The target was a TIGR04338 family metallohydrolase from an Actinomycetes bacterium.

Target sequence: MATRGGSAIKDQDRSLVYSAEDLWSKALDRGGVVNFFGSTFTLPQQKILGDLSAMQRTVDFWLQSKALQSRFPNLGPLVVRGRKGERKAHYEPDGVIAIPLDQPWACKEAVLVHEFAHHCAWSTDAPAHGPAYRHAMVEVANFVFGAEAALLLRAAYDGAGLEVADAT

Starting minibinder sequence: QIDFDLLSDQVFDIFLESVAEVAVLQRRRRRRGEPPFTFEELERLYRRRFRSKNDDPEEEEQVLRDFYMFFRGRHERRRH

Computed backbone of the complex, before any changes:
Amino acid sequence: MATRGGSAIKDQDRSLVYSAEDLWSKALDRGGVVNFFGSTFTLPQQKILGDLSAMQRTVDFWLQSKALQSRFPNLGPLVVRGRKGERKAHYEPDGVIAIPLDQPWACKEAVLVHEFAHHCAWSTDAPAHGPAYRHAMVEVANFVFGAEAALLLRAAYDGAGLEVADAT
Amino acid sequence: QIDFDLLSDQVFDIFLESVAEVAVLQRRRRRRGEPPFTFEELERLYRRRFRSKNDDPEEEEQVLRDFYMFFRGRHERRRH
Repeated sequence: MATRGGSAIKDQDRSLVYSAEDLWSKALDRGGVVNFFGSTFTLPQQKILGDLSAMQRTVDFWLQSKALQSRFPNLGPLVVRGRKGERKAHYEPDGVIAIPLDQPWACKEAVLVHEFAHHCAWSTDAPAHGPAYRHAMVEVANFVFGAEAALLLRAAYDGAGLEVADAT
Repeated sequence: QIDFDLLSDQVFDIFLESVAEVAVLQRRRRRRGEPPFTFEELERLYRRRFRSKNDDPEEEEQVLRDFYMFFRGRHERRRH
């Protein structure tokens, strides 16, 4: 079980990553025009995914993307399942994304992107929310929401003092 | 989960602008090979940015309070 091996790697950045992503996700809930780097950008409005079937189709579409396969060539399949009695979303390294469907916040597209980014960047040798995760998150955000949304996310990480690994 | 819905649109826009400006400074520091800003340095930078953008003293105090809650968010409890 992959999560059992992660206890030796401290995930120091977890709380700051959540704070940066919450700012970003709120911007995507609103969508539309934002002032950013002295310019005016237009953000898409993120979807609310109504059930597991919609979430599964979305993840399957992302996995089949040539753009994401080029960036992350060894992605295995994913199963999206519900979580009862739990209030957190999470990724399991054997290819499971678990979503607490009774929590409205958990049905946002950005939450699914977060868990998908763990799949893209998963390693037993790295912190779960470290620079490799943040790089994957920005790449997936670029694919799902476009370059302006990805730029905002990178800025949110930078503004929180979180390094994002450069593309290779 | 941090509930940004409690922030007015004006306060949220100030947060976004401040994040973008601080991000520029952080990237510049990184290119120069300097260590990233410490938590205390970031706190100071965000406080100055908020004050420089806020024309309403009553709203300034609320913005600074909300900024501290946001920046300290790693201790805020997400709904579990």

All structures and binding outcomes here were computed predictions, not measurements.

Carrying Leu16Phe, the binder formed a weaker predicted interaction with the target than the starting design did. Leu16, in the binder's first helix, had rested against target Leu23, Val34 and Leu152, whereas the variant could not be placed reliably. A rigid aromatic ring may have been too bulky for this hydrophobic patch. The starting design remained the template, the base for further mutations.

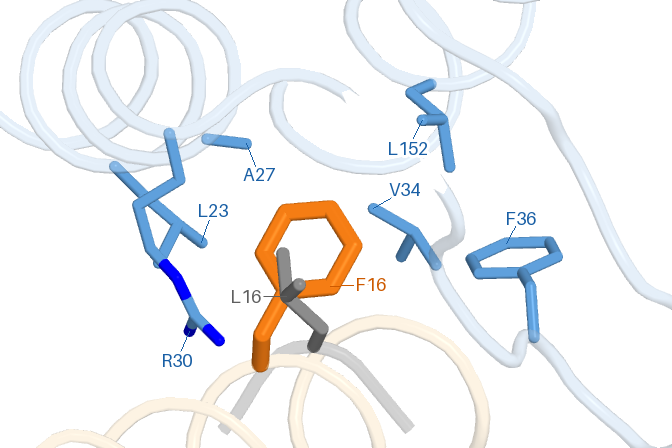
Leu16Phe is shown near target Leu23, Val34 and Leu152, with the old side chain gray, the new one orange and target residues blue. Throughout, dashed lines are the polar contacts of just the one model drawn; the description keeps to bonds found in a majority of the models.

In this binder, Ile2Leu did not appreciably alter predicted binding. Neither isomer made a lasting target contact from the N-terminal loop, which probably explained the tolerance. Binder Glu17 lost its packing against target Asn35 at no evident cost. The template kept Ile2.

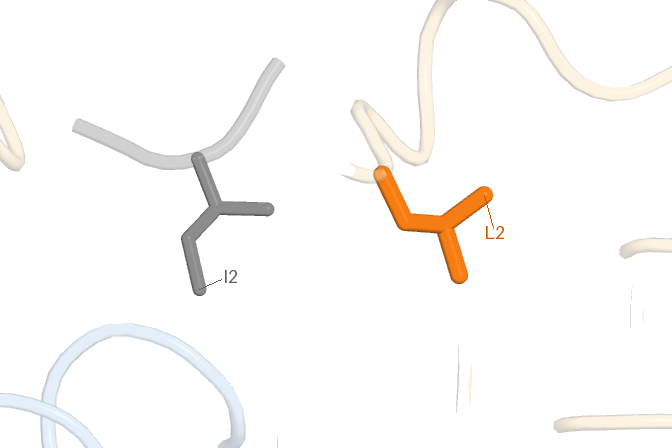
Ile2Leu is shown with the old binder laid onto the new pose and no target residue close enough to draw.

Modelled engagement of the target by the Asp9Gln, Arg30Tyr and Arg79Trp variant waned. In the first helix, binder Asp9 had formed a salt bridge with target Arg30, and binder Arg30 another with target Asp158, while Arg79 in the binder's tail had only grazed target Arg87. The variant had no dependable pose. Losing the charge pairs was a plausible cause, though no mutation was tested alone, and all were dropped.

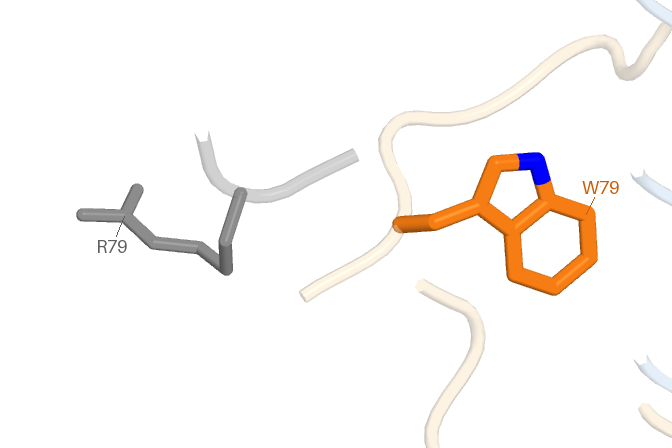
Arg79Trp is shown with the variant laid onto the earlier design's pose and no target residue within drawing range.

Consider Gln26Arg, Arg74His and Arg77Asp, which together improved predicted binding. In the binder's first helix, Gln26 had lain against target Asp158; the longer arginine hydrogen-bonded to the backbone of target Gly159 and rested on target Gly161. In the binder's tail, His74 gave up the arginine's contact with target Ser15, and position 77 had no stable partner before or after. Arginine is well suited to reaching exposed backbone carbonyls, but its share of the gain could not be isolated. This variant became the template.

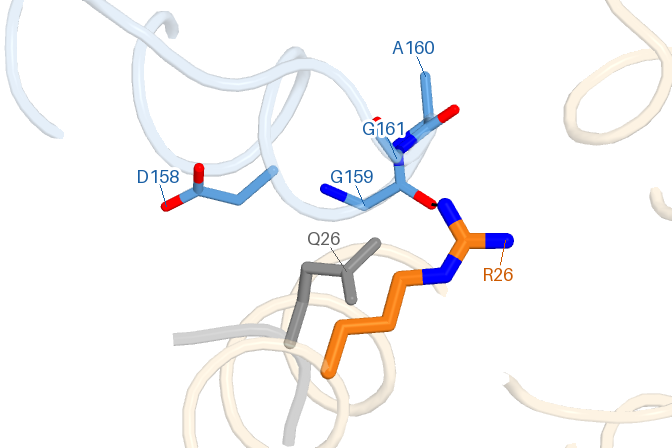
Gln26Arg is shown beside target Asp158, Gly159, Ala160 and Gly161.

The Glu17Ser and Arg27Met variant was expected to bind the target more weakly than the template. Along the binder's first helix, Glu17 had touched target Asn35, and Arg27 had formed a salt bridge with target Asp158 despite the like charge of target Arg154 nearby. No trustworthy arrangement emerged for the variant. Serine's short reach or methionine's inability to pair with a carboxylate could have been responsible, and neither was kept.

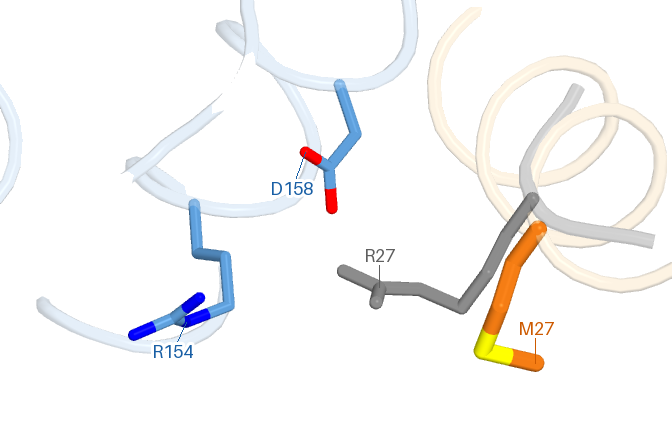
Arg27Met is shown with target Arg154 and Asp158.

The computed interaction made by the Ala23Tyr and Phe70Ile variant lost strength against the template. Binder Ala23, in the first helix, had sat against target Ala155 and Asp158, and binder Phe70, in the third, had covered target Ser19, Ala20, Leu23 and Ala160. The new contacts were uncertain, but tyrosine may have crowded one site, or isoleucine underfilled the other. The template stood.

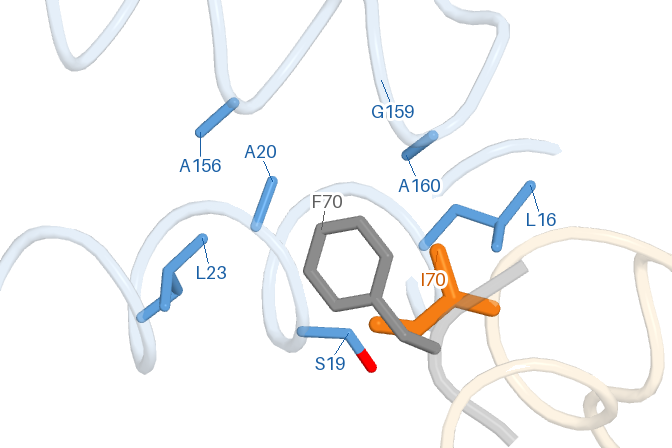
Phe70Ile is shown among target residues including Ser19, Ala20, Leu23 and Ala160.

Carrying Arg27Asn, the binder formed a predicted interaction that roughly matched the template's. A hydrogen bond replaced the salt bridge to target Asp158, and the binder no longer held a positive charge beside target Arg154. Reduced attraction and reduced repulsion may have cancelled out. Binder Arg27 was retained.

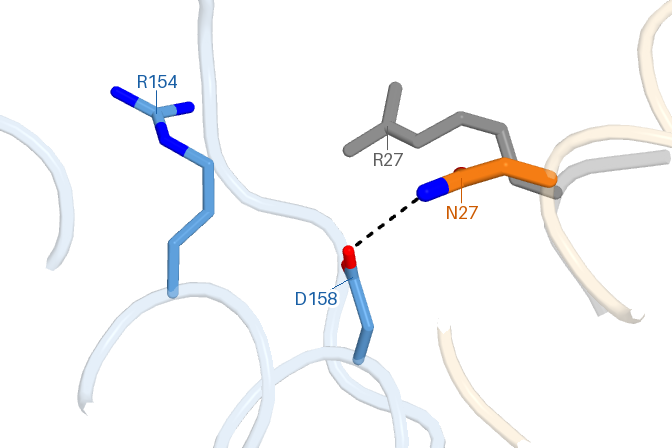
Arg27Asn is shown next to target Arg154 and Asp158.

In this binder, Arg78Lys left modelled binding essentially unchanged. The mutation preserved the charge of a tail position where neither side chain held a consistent target contact. It was not carried forward.

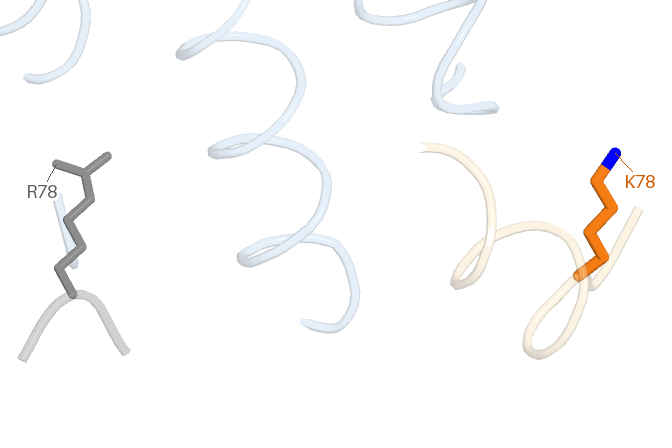
Arg78Lys is shown with the old binder superimposed on the new pose and no target residue near enough to appear.

Predicted engagement by the Phe15Arg, Arg30Lys and Phe71Met variant fell sharply. Binder Phe15, in the first helix, had leaned on target Leu23, and binder Phe71, in the third, on target Gly159. Binder Arg30 by then only brushed target Asp158 and Glu163. The variant could not be positioned with confidence. Putting a charge against hydrophobic target Leu23 seemed the likeliest problem, although the effects could not be separated, and all three mutations were discarded.

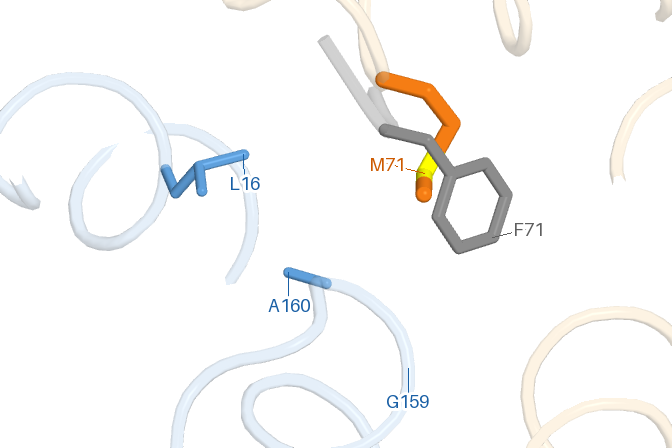
Phe71Met is shown near target Leu16, Gly159 and Ala160, with the variant laid onto the earlier design's pose.

Consider Phe4Trp with Glu17Tyr, which greatly worsened predicted binding. Phe4, in the binder's N-terminal loop, had nestled against target Asp22, Leu23 and Lys26, while binder Glu17 had met target Asn35. Either larger side chain might have fitted poorly, but there was no reliable complex to show this. The template was unchanged.

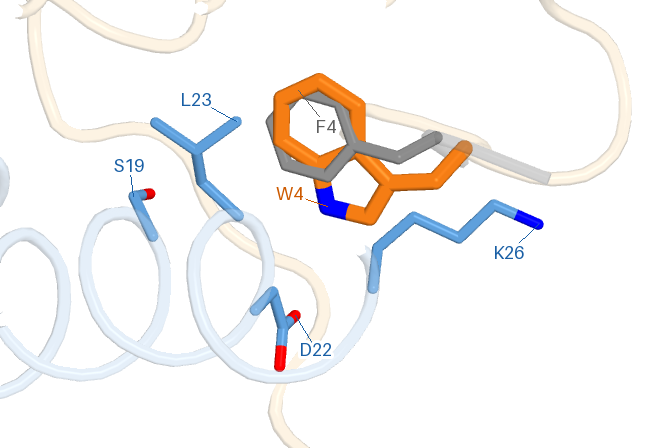
Phe4Trp is shown with target Ser19, Asp22, Leu23 and Lys26.

The Asp77Tyr variant was expected to bind less tightly than the template. Asp77, in the binder's tail, had no persistent target partner, and the variant's placement was uncertain, so the contacts did not explain the loss. The aspartate stayed.

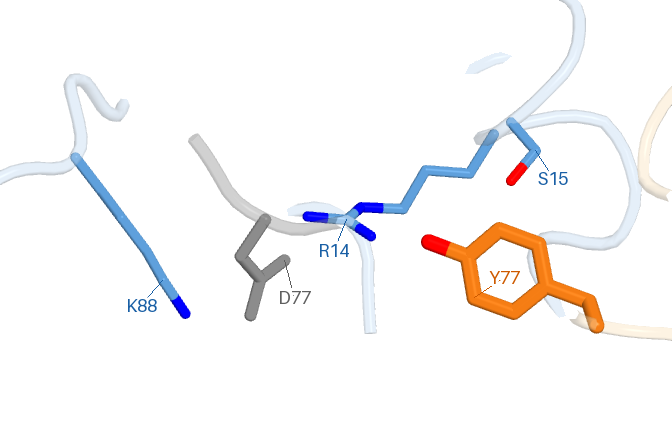
Asp77Tyr is shown near target Arg14, Ser15 and Lys88, with the variant superimposed on the earlier design's pose.

The modelled interaction made by the Phe70Leu variant lost strength against the template. The binder's ring had spanned target Ser19, Ala20, Leu23 and Ala160, and the leucine variant found no well-defined pose. Hydrophobicity alone was apparently insufficient: this patch seemed to prefer a broad, flat side chain, consistent with the earlier variant containing Phe70Ile. The template kept Phe70.

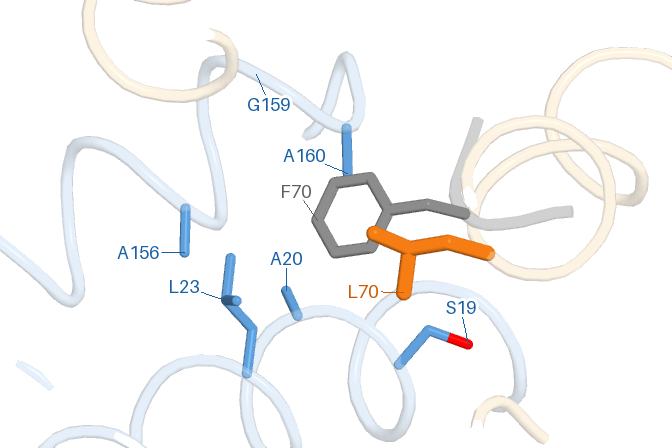
Phe70Leu is shown beside target residues including Ser19, Ala20, Leu23 and Ala160.

Carrying His80Ser, the binder formed a stronger predicted interaction than the template did. Its C-terminal histidine had made no sustained contact. The serine's backbone hydrogen-bonded to target Tyr18, Glu115, His118 and His129 and to the backbone of target Ala89. The serine also packed against target His90, and its hydroxyl bonded to target Glu115 and the backbone of target Tyr91.

Further hydrogen bonds appeared from the backbones of binder Phe70, Arg78 and Arg79 to target Ser19, Ala89 and Tyr18, respectively. A small polar residue probably let the chain end settle into a site too tight for histidine. This variant became the template.

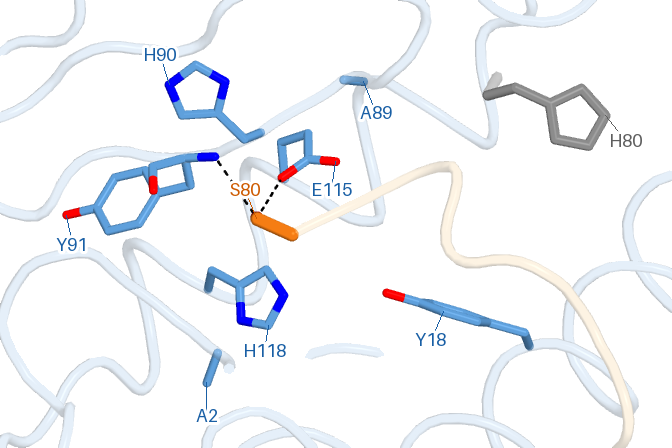
His80Ser is shown among target Tyr18, Ala89, His90, Tyr91, Glu115 and His118, with the old binder laid onto the new pose.

In this binder, Phe12Tyr with Arg26Glu greatly reduced predicted binding. On the first helix, binder Phe12 had lain across target Leu23, Lys26, Ala27 and Arg30, and binder Arg26 had bonded to the backbone of target Gly159. The variant's contacts could not be established. Tyrosine's hydroxyl may have been hard to bury, and glutamate cannot donate hydrogen bonds as arginine does, so either could have contributed. Neither was adopted.

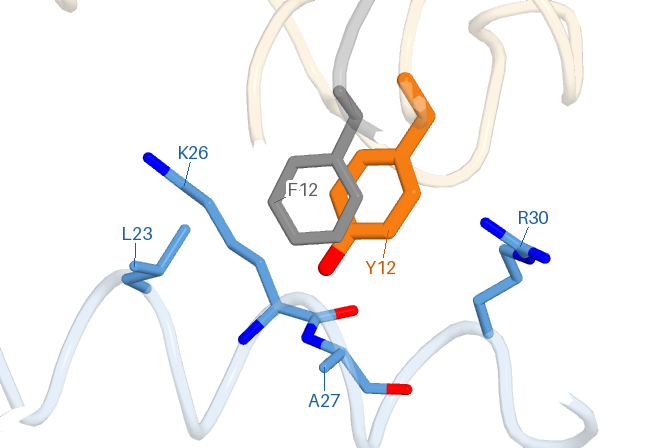
Phe12Tyr is shown with target Leu23, Lys26, Ala27 and Arg30.

Computed engagement by the Ala20Leu and His75Asn variant intensified greatly. In the binder's first helix, Ala20 had reached only target Phe36; leucine kept that contact and extended to target Leu152 and Ala155. Binder position 75, in the tail, merely skimmed target Ser15 before and after. Binder Leu16, Glu17 and Phe71 lost their packing with target Leu152, Asn35 and Ala160, respectively. Better filling of the hydrophobic patch was the more plausible source of the gain, although Ala20Leu was not tested alone. Both mutations were kept.

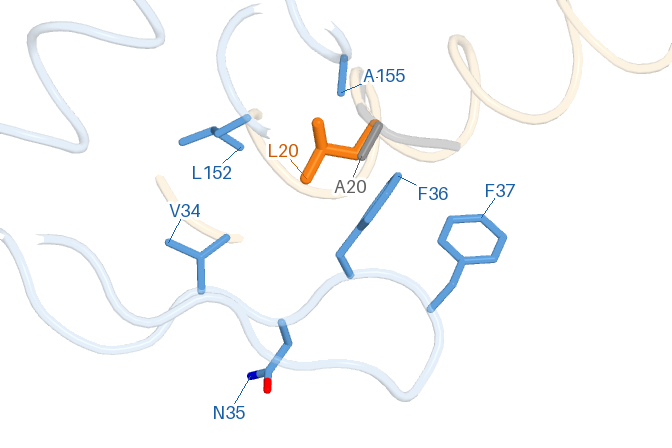
Ala20Leu is shown among target residues including Phe36, Leu152 and Ala155.

That variant was the best overall, with far stronger predicted binding than the starting design. It carried Ala20Leu, Gln26Arg, Arg74His, His75Asn, Arg77Asp and His80Ser.

Final sequence: QIDFDLLSDQVFDIFLESVLEVAVLRRRRRRRGEPPFTFEELERLYRRRFRSKNDDPEEEEQVLRDFYMFFRGHNEDRRS

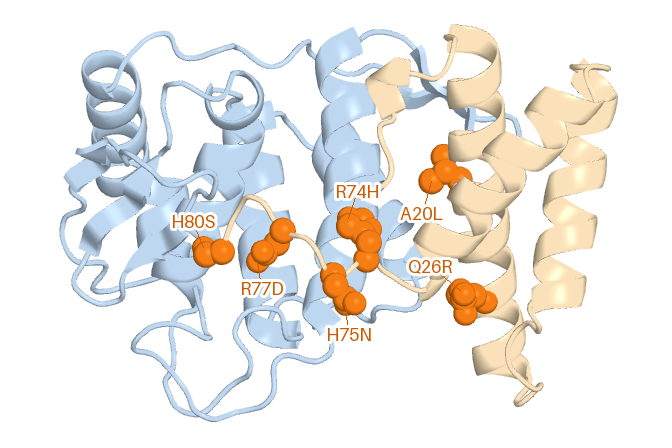
The final complex is shown with the target pale blue, the binder pale orange and the side chains that differ from the start as orange spheres.

The predictions favored a binder that surrounded target Leu23 with hydrophobic side chains, here Phe4, Phe12, Phe15, Leu16, Val19 and Phe70, and extended that surface through Leu20 to target Phe36, Leu152 and Ala155. Shape mattered: single mutations supported leucine over phenylalanine at binder position 16 and the reverse at 70. Around this core, the favored design paired binder Asp5 with target Lys26, binder Asp9 and Asp13 with target Arg30, and a long hydrogen-bond donor, binder Arg26, with the backbone of target Gly159.

The predictions also favored an anchored tail ending in a small polar residue, Ser80. In the final model, binder Asp77 formed salt bridges with target Arg14 and Lys88, and binder Arg79 with target Asp22, so tail positions that had once looked idle came to carry part of the interface. The predictions argued against tyrosine at binder position 77. Less certainly, because these mutations came in combinations, they also disfavored larger side chains at binder positions 4, 12 and 23, a charge at 15, an acid at 26 and loss of the acid at 9.